# Mutating a nanobody against cold shock protein CspB

Target, bacterial cold shock protein CspB: MHTGTVKFFHDRKGWGFIEREGCGDAFVHFNDIEGEGYRTLARGEKVVFELVQGPKGDKAIRVARRAEA

Starting nanobody, numbered sequentially along the chain: QVQLQESGGGLVQAGGSLTLSCAVSGLTLGDYAIGWFRQAPGKEREFVAAINWSDGRTYYTDSVKGRFTISRDNAKNTVFLQMNSLKPEDTAVYYCAAVKAYGNYFETDDDDYDYWGQGTQVTVSS

Modelled complex:
């Protein structure tokens, strides 16, 4: 389980990147955001996710919003 | 102004080889990935291969793995697509395109690419 901050998310295109401390950015697609209805993220939003590393690069799946403590 | 210019297309027999070139001007390529797409008659444009300019990492669609090789020449701002073991189903107009690179992830959706060339025809006869 990984944590990060949304760097940006293109609502129209349905993808973006999650910034991670000390690590490279992870790609996120709207299909991999947990929840009902319109799946989107906001810049600066804290998230938790599973990281998949593959030939296409680093991708975040099962992405969920995380409340700040 | 940004220009991408493909060249090297032509007619070749099945099993043959071609090398396509994409000359890029007007971009700082270190911030970009360069991809090749192709469109056969009556079909949607599909991703073929991409190279991340800064680190040289490459990614290929499954149908061309082992047959096509993408490479770059930093001094010439040029990307190459070496196509070997060509099949009739490789017949298409081949386009090069550029997209801003983020992290290490390769973009394969043509809607996300910012700049496009005019295309070069590759025809593979049986």
């Amino acid at each position: 389980m990984h944590t990060g901050t949304v760097k940006f998310f293109h609502d129209r295109k349905g993808w973006g990147f999650i910034e991670r401390e000390g690590c490279g950015d992870a790609f996120v697609h709207f299909n991999d955001i947990e929840g009902e209805g319109y799946r989107t993220l906001a810049r600066g939003e804290k998230v938790v996710f599973e990281l998949v590393q593959g030939p296409k690069g680093d991708k975040a799946i099962r992405v969920a919003r995380r409340a700040e403590a | 102004q940004v220009q991408l210019q493909e060249s090297g297309g032509g007619l070749v027999q099945a099993g043959g080889s071609l090398t396509l070139s994409c000359a890029v001007s007007g971009l700082t390529l270190g911030d970009y990935a360069i991809g090749w797409f192709r469109q056969a008659p009556g079909k949607e444009r599909e991703f073929v291969a991409a190279i991340n300019w800064s680190d040289g990492r490459t990614y290929y669609t499954d149908s061309v793995k082992g047959r096509f090789t993408i490479s770059r020449d930093n001094a010439k701002n040029t990307v190459f697509l070496q196509m070997n073991s060509l099949k009739p189903e490789d017949t298409a107009v081949y386009y090069c395109a550029a997209v801003k690179a983020y992290g290490n992830y390769f973009e394969t959706d043509d809607d996300d690419y910012d700049y496009w060339g005019q295309g070069t025809q590759v025809t593979v006869s049986s």

All structures and binding effects described here came from computation, not measurement.

## Step 1: Tyr102→Phe

Our model estimated that Tyr102→Phe, in the binder's CDR3, diminished binding. The mutation removed only a hydroxyl, but neither design could be placed reliably on the target, so no contact explained the loss.

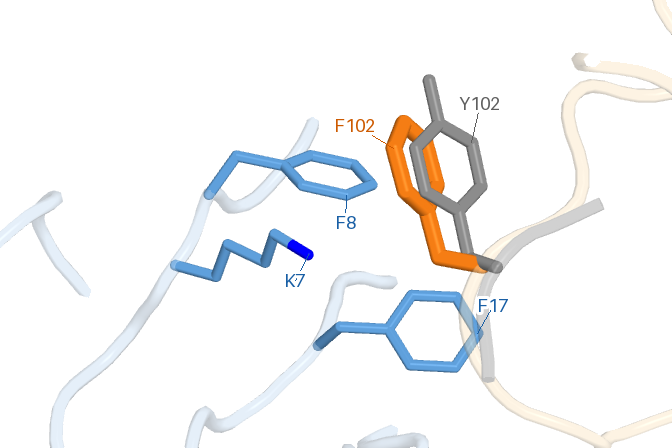
Tyr102→Phe, with the old side chain in gray, the new one in orange, and target Lys7, Phe8 and Phe17 in blue. Dashes in these pictures mark polar contacts in a single prediction; the description keeps to bonds found in a majority of the models.

## Step 2: Tyr102→Asn/Asp112→Glu

Set against Tyr102→Asn/Asp112→Glu, the starting design remained the better predicted binder. CDR3 traded a ring for a small amide and lengthened an acidic side chain, and the binding mode stayed uncertain.

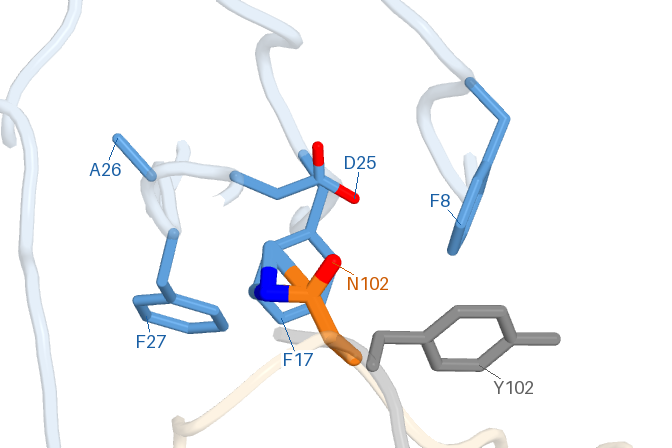
Tyr102→Asn with target Phe8, Phe17, Asp25 and Phe27.

## Step 3: Tyr59→Trp/Asp112→Glu

Against the running best, Tyr59→Trp/Asp112→Glu was predicted to give a poorer binder. A larger ring in CDR2 and the longer acid in CDR3 yielded no dependable complex to interpret.

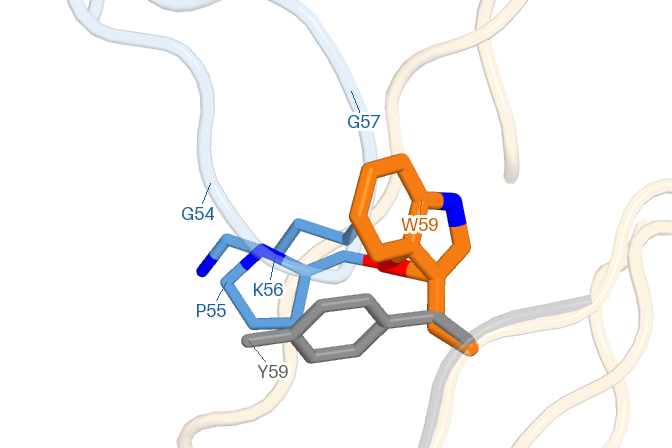
Tyr59→Trp with target Gly54 to Gly57, the old binder overlaid on the new pose.

## Step 4: Asn104→Gln/Asp112→Lys

The Asn104→Gln/Asp112→Lys variant showed poorer computed binding. Lengthening an amide and reversing a charge in CDR3 left the nanobody's placement unresolved.

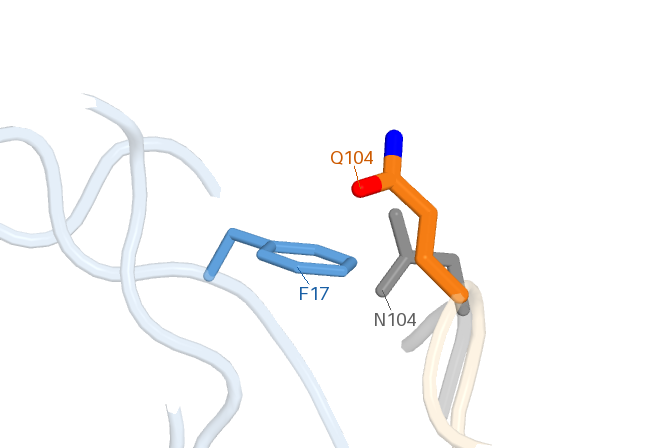
Asn104→Gln with target Phe17, the old binder overlaid on the new pose.

## Step 5: Asn104→Tyr/Phe106→Tyr

Our model estimated that Asn104→Tyr/Phe106→Tyr weakened binding. The extra aromatic bulk and hydroxyls in CDR3 brought no trustworthy contacts.

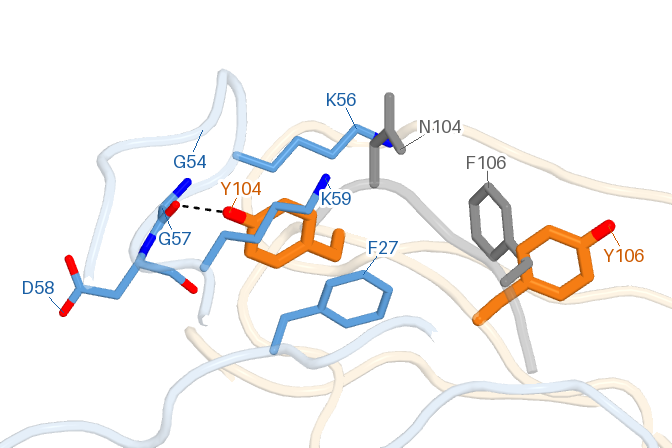
Asn104→Tyr/Phe106→Tyr with target Phe27 and Lys56 to Lys59, the old binder overlaid on the new pose.

## Step 6: Tyr102→Ala/Gly103→Leu

With Tyr102→Ala/Gly103→Leu tested, the running best, still the starting design, was again expected to bind better. The mutations removed a ring and replaced a flexible glycine, but without a settled pose the cause was unclear.

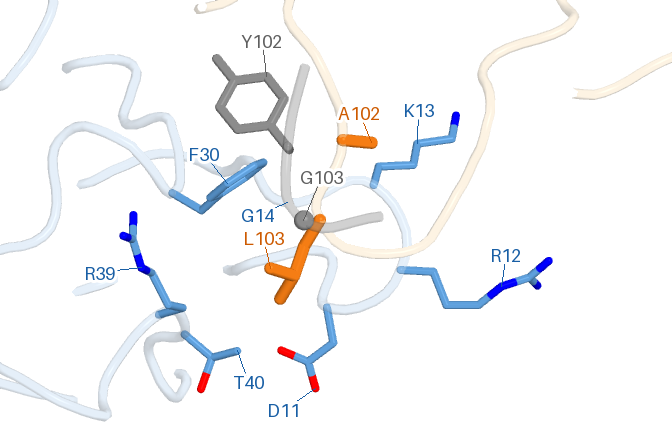
Tyr102→Ala/Gly103→Leu with target Asp11 to Gly14, Phe30 and Arg39, the old binder overlaid on the new pose.

## Step 7: Phe106→Met/Glu107→Met

Against the running best, Phe106→Met/Glu107→Met was predicted to make a far better binder. A well-defined complex appeared, in which CDR3's Met107 lay against target Trp15 and Phe27, while Met106 formed a backbone-to-backbone hydrogen bond with target Lys56. A flexible, nonpolar side chain plausibly suited those rings better than a charged glutamate, although neither mutation was tested alone. Both were carried forward.

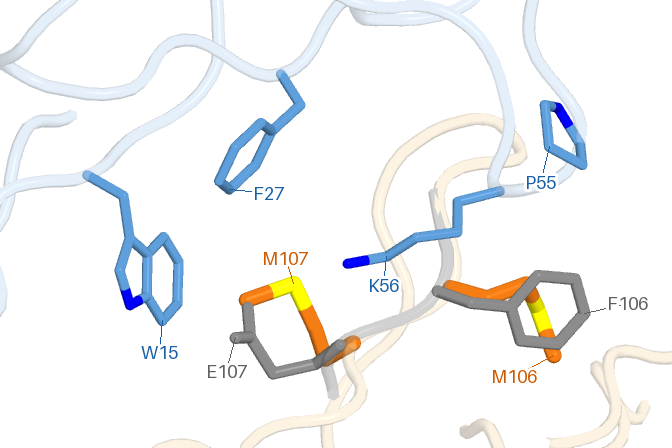
Phe106→Met/Glu107→Met with target Trp15, Phe27, Pro55 and Lys56.

## Step 8: Tyr102→Ala/Tyr105→Arg

The Tyr102→Ala/Tyr105→Arg variant showed much poorer modelled binding. Binder Tyr102 had rested against target Lys7, Phe8 and Phe17; alanine kept the phenylalanines but exchanged Lys7 for Asp25. Binder Tyr105 had covered target Phe17, Phe27, Lys56 and Gly57; arginine lost Gly57 and brought a like charge close to Lys56.

The pose also shifted. The binder gained contacts, including a salt bridge from its Asp31 to target Lys7, but CDR2 lost its hold on target Gly54 and Pro55. Lost aromatic surface and charge repulsion may both have contributed.

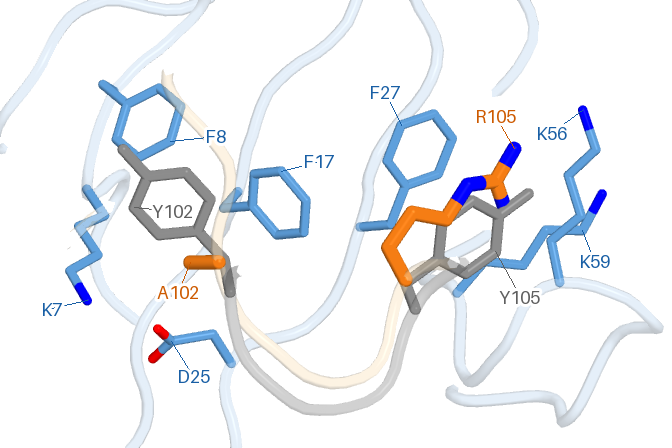
Tyr102→Ala/Tyr105→Arg with target Lys7, Phe8, Phe17, Asp25, Phe27 and Lys56.

## Step 9: Tyr102→Phe/Asn104→Tyr

Our model estimated that Tyr102→Phe/Asn104→Tyr sharply diminished binding. Binder Asn104 had fitted against target Gly57 and Asp58, hydrogen bonding to the latter's backbone, whereas the variant had no reliable placement. A bulky ring may have fitted poorly there, and losing the binder's Tyr102 hydroxyl had already been unfavorable in step 1.

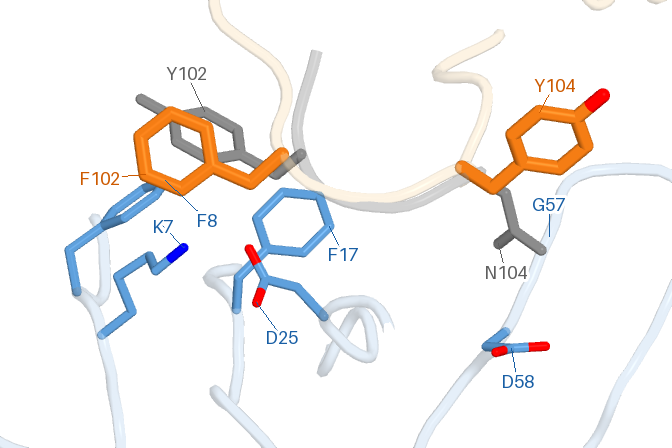
Tyr102→Phe/Asn104→Tyr with target Lys7, Phe8, Phe17, Gly57 and Asp58.

## Step 10: Tyr102→Met

Compared with Tyr102→Met, the running best remained by far the better predicted binder. Methionine still reached target Lys7, Phe8 and Phe17, so the contacts did not explain the drop. Given that phenylalanine had also fared worse, both the ring and the hydroxyl probably mattered.

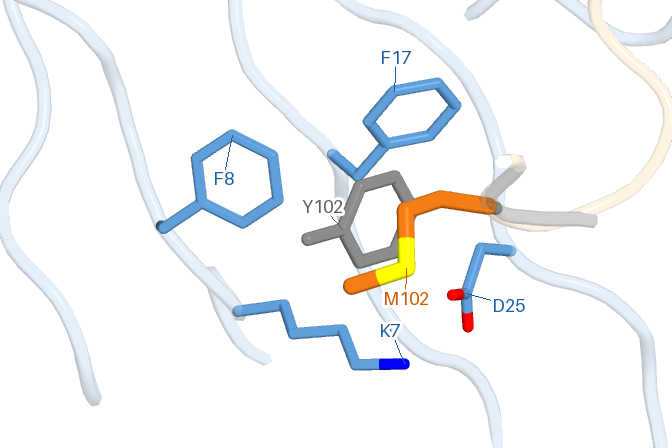
Tyr102→Met with target Lys7, Phe8, Phe17 and Asp25.

## Step 11: Tyr105→Phe

Against the running best, Tyr105→Phe was predicted to leave binding about unchanged. The ring kept its contacts with target Phe17, Phe27, Lys56 and Gly57, suggesting that this hydroxyl added little. The mutation was not adopted.

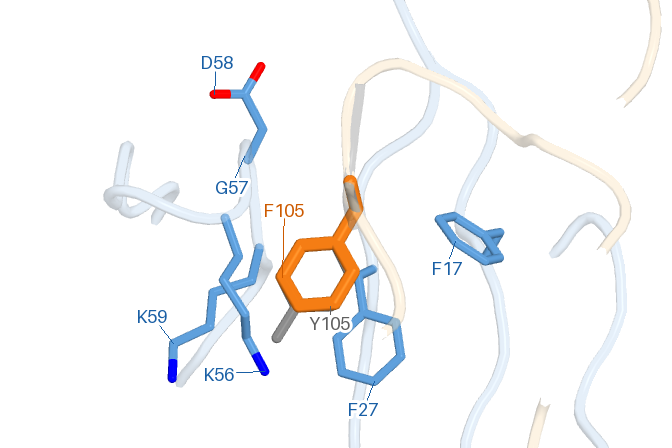
Tyr105→Phe with target Phe17, Phe27 and Lys56 to Lys59.

## Step 12: Tyr105→Trp

The Tyr105→Trp variant showed better computed binding. Tryptophan retained the tyrosine's partners and extended to target Asp58 and Lys59, while binder Met107 gained contact with target Phe17. The larger indole apparently spanned more of the surface between the target's phenylalanines and its Lys56 to Lys59 segment. This variant became the running best.

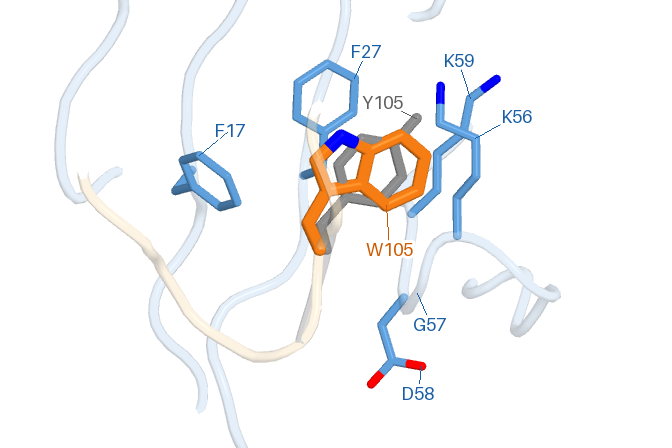
Tyr105→Trp with target Phe17, Phe27 and Lys56 to Lys59.

## Step 13: Tyr59→Glu/Met106→Tyr

Our model estimated that Tyr59→Glu/Met106→Tyr greatly reduced binding. Binder Tyr59 had leaned on target Pro55 and Lys56, and binder Met106 had bonded to the Lys56 backbone; afterwards the pose was uncertain. Glutamate may have been a poor substitute for a ring against proline, or an aromatic residue at 106 may have disturbed CDR3.

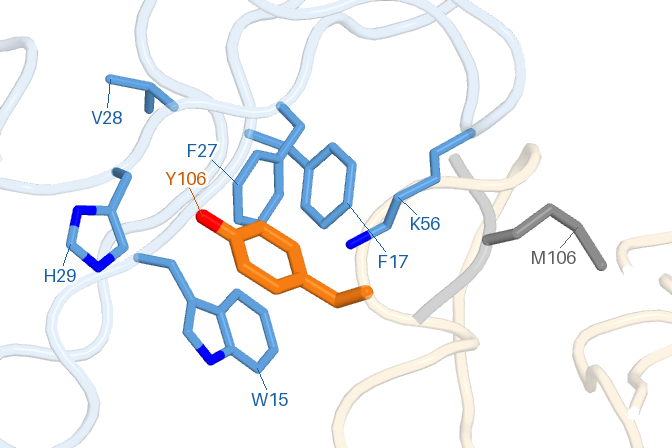
Met106→Tyr with target Trp15, Phe17, Phe27 and Lys56, the variant overlaid on the earlier design's pose.

## Step 14: Tyr59→Met/Asp112→Ile

Had Tyr59→Met/Asp112→Ile gone ahead, predicted binding would have fallen far below the running best. Binder Asp112 had touched and hydrogen bonded to target Trp15, and isoleucine's side chain offered no acceptor for such a bond. The binder's ring against target Pro55 was removed too. The variant could not be positioned with confidence, and either loss could have been responsible.

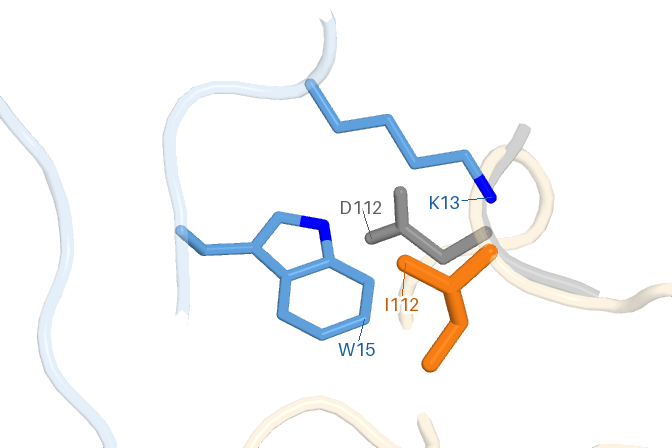
Asp112→Ile with target Lys13 and Trp15, the variant overlaid on the earlier design's pose.

## Step 15: Asn52→Leu/Met106→Ile

Against the running best, Asn52→Leu/Met106→Ile was predicted to give a better binder. Position 52 in CDR2 had no lasting target contact before or after, and Ile106 kept the backbone hydrogen bond with target Lys56, so the contacts did not account for the gain. Either mutation might have steadied the binder's own loops. Both were carried forward.

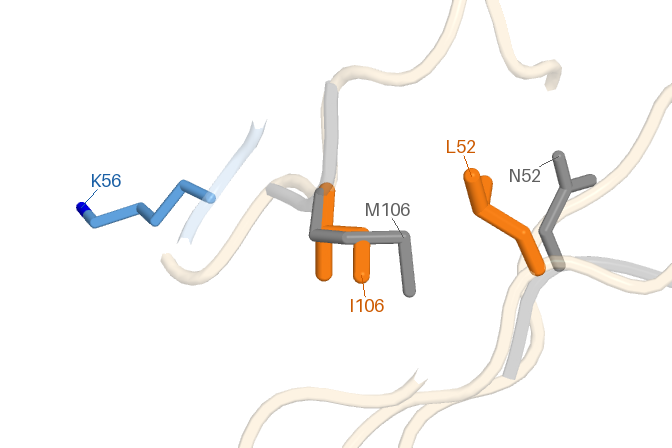
Asn52→Leu/Met106→Ile with target Lys56.

## Step 16: Gly103→Leu/Asn104→Lys

The Gly103→Leu/Asn104→Lys variant showed much poorer predicted binding. Leu103 pressed against target Asp25, where glycine had only grazed Gly24 and Asp25. Lys104, however, lost the asparagine's hydrogen bonds to the backbone and side chain of target Asp58 and merely brushed target Lys56 and Gly57.

Binder Ile106 gained packing against target Lys56, but binder Arg57 lost its bond to the target's Pro55 backbone, and binder Tyr102 parted from target Lys7. The lost hydrogen bonds were a likely cause, though replacing glycine could also have strained the loop.

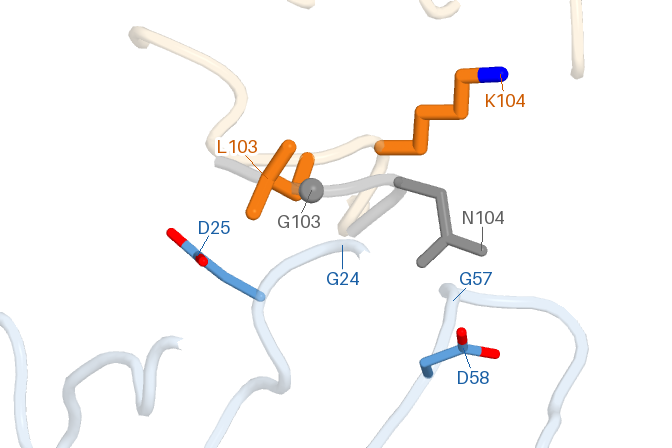
Gly103→Leu/Asn104→Lys with target Gly24, Asp25, Gly57 and Asp58.

## Final design: Asn52→Leu/Tyr105→Trp/Phe106→Ile/Glu107→Met

The step 15 design was the best overall, with a confidently modelled interface and far better predicted binding than the start.

Final sequence: QVQLQESGGGLVQAGGSLTLSCAVSGLTLGDYAIGWFRQAPGKEREFVAAILWSDGRTYYTDSVKGRFTISRDNAKNTVFLQMNSLKPEDTAVYYCAAVKAYGNWIMTDDDDYDYWGQGTQVTVSS

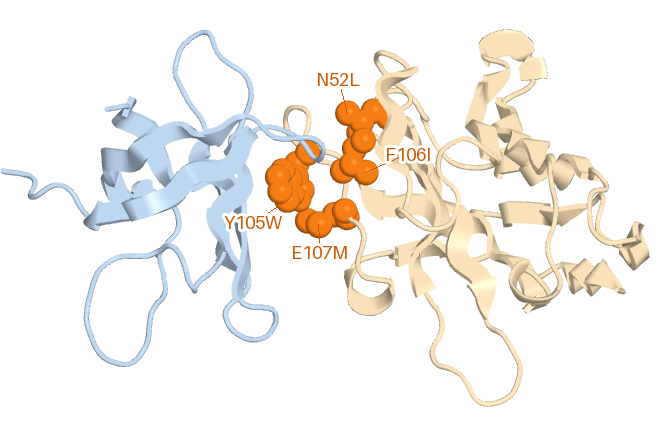
The final complex, with the target in pale blue, the binder in pale orange, and side chains that differ from the start as orange spheres.

## What CspB wanted from a binder

The predictions favored a CDR3 that covered the target's aromatic strand residues, Phe8, Trp15, Phe17 and Phe27. On the binder, that meant tyrosine at 102, an aromatic ring at 105, preferably tryptophan, and nonpolar methionine at 107. Position 106 bonded through its backbone, and the better designs carried methionine or isoleucine there, though these were never tested in isolation.

Around this core, the predictions favored keeping the binder's short hydrogen-bonding side chains, Asn104 for target Asp58 and Asp112 for target Trp15, along with its Tyr59 ring against target Pro55 and Lys56. In the final model, binder Arg57 and Thr108 also hydrogen bonded to that target loop, and the backbone of binder Asp111 to target Lys13.

The clearest change to avoid was replacing binder Tyr102. Evidence from paired mutations also argued against leucine at 103, positive charge at 104 or 105, an aromatic ring at 106 and an acid at 107.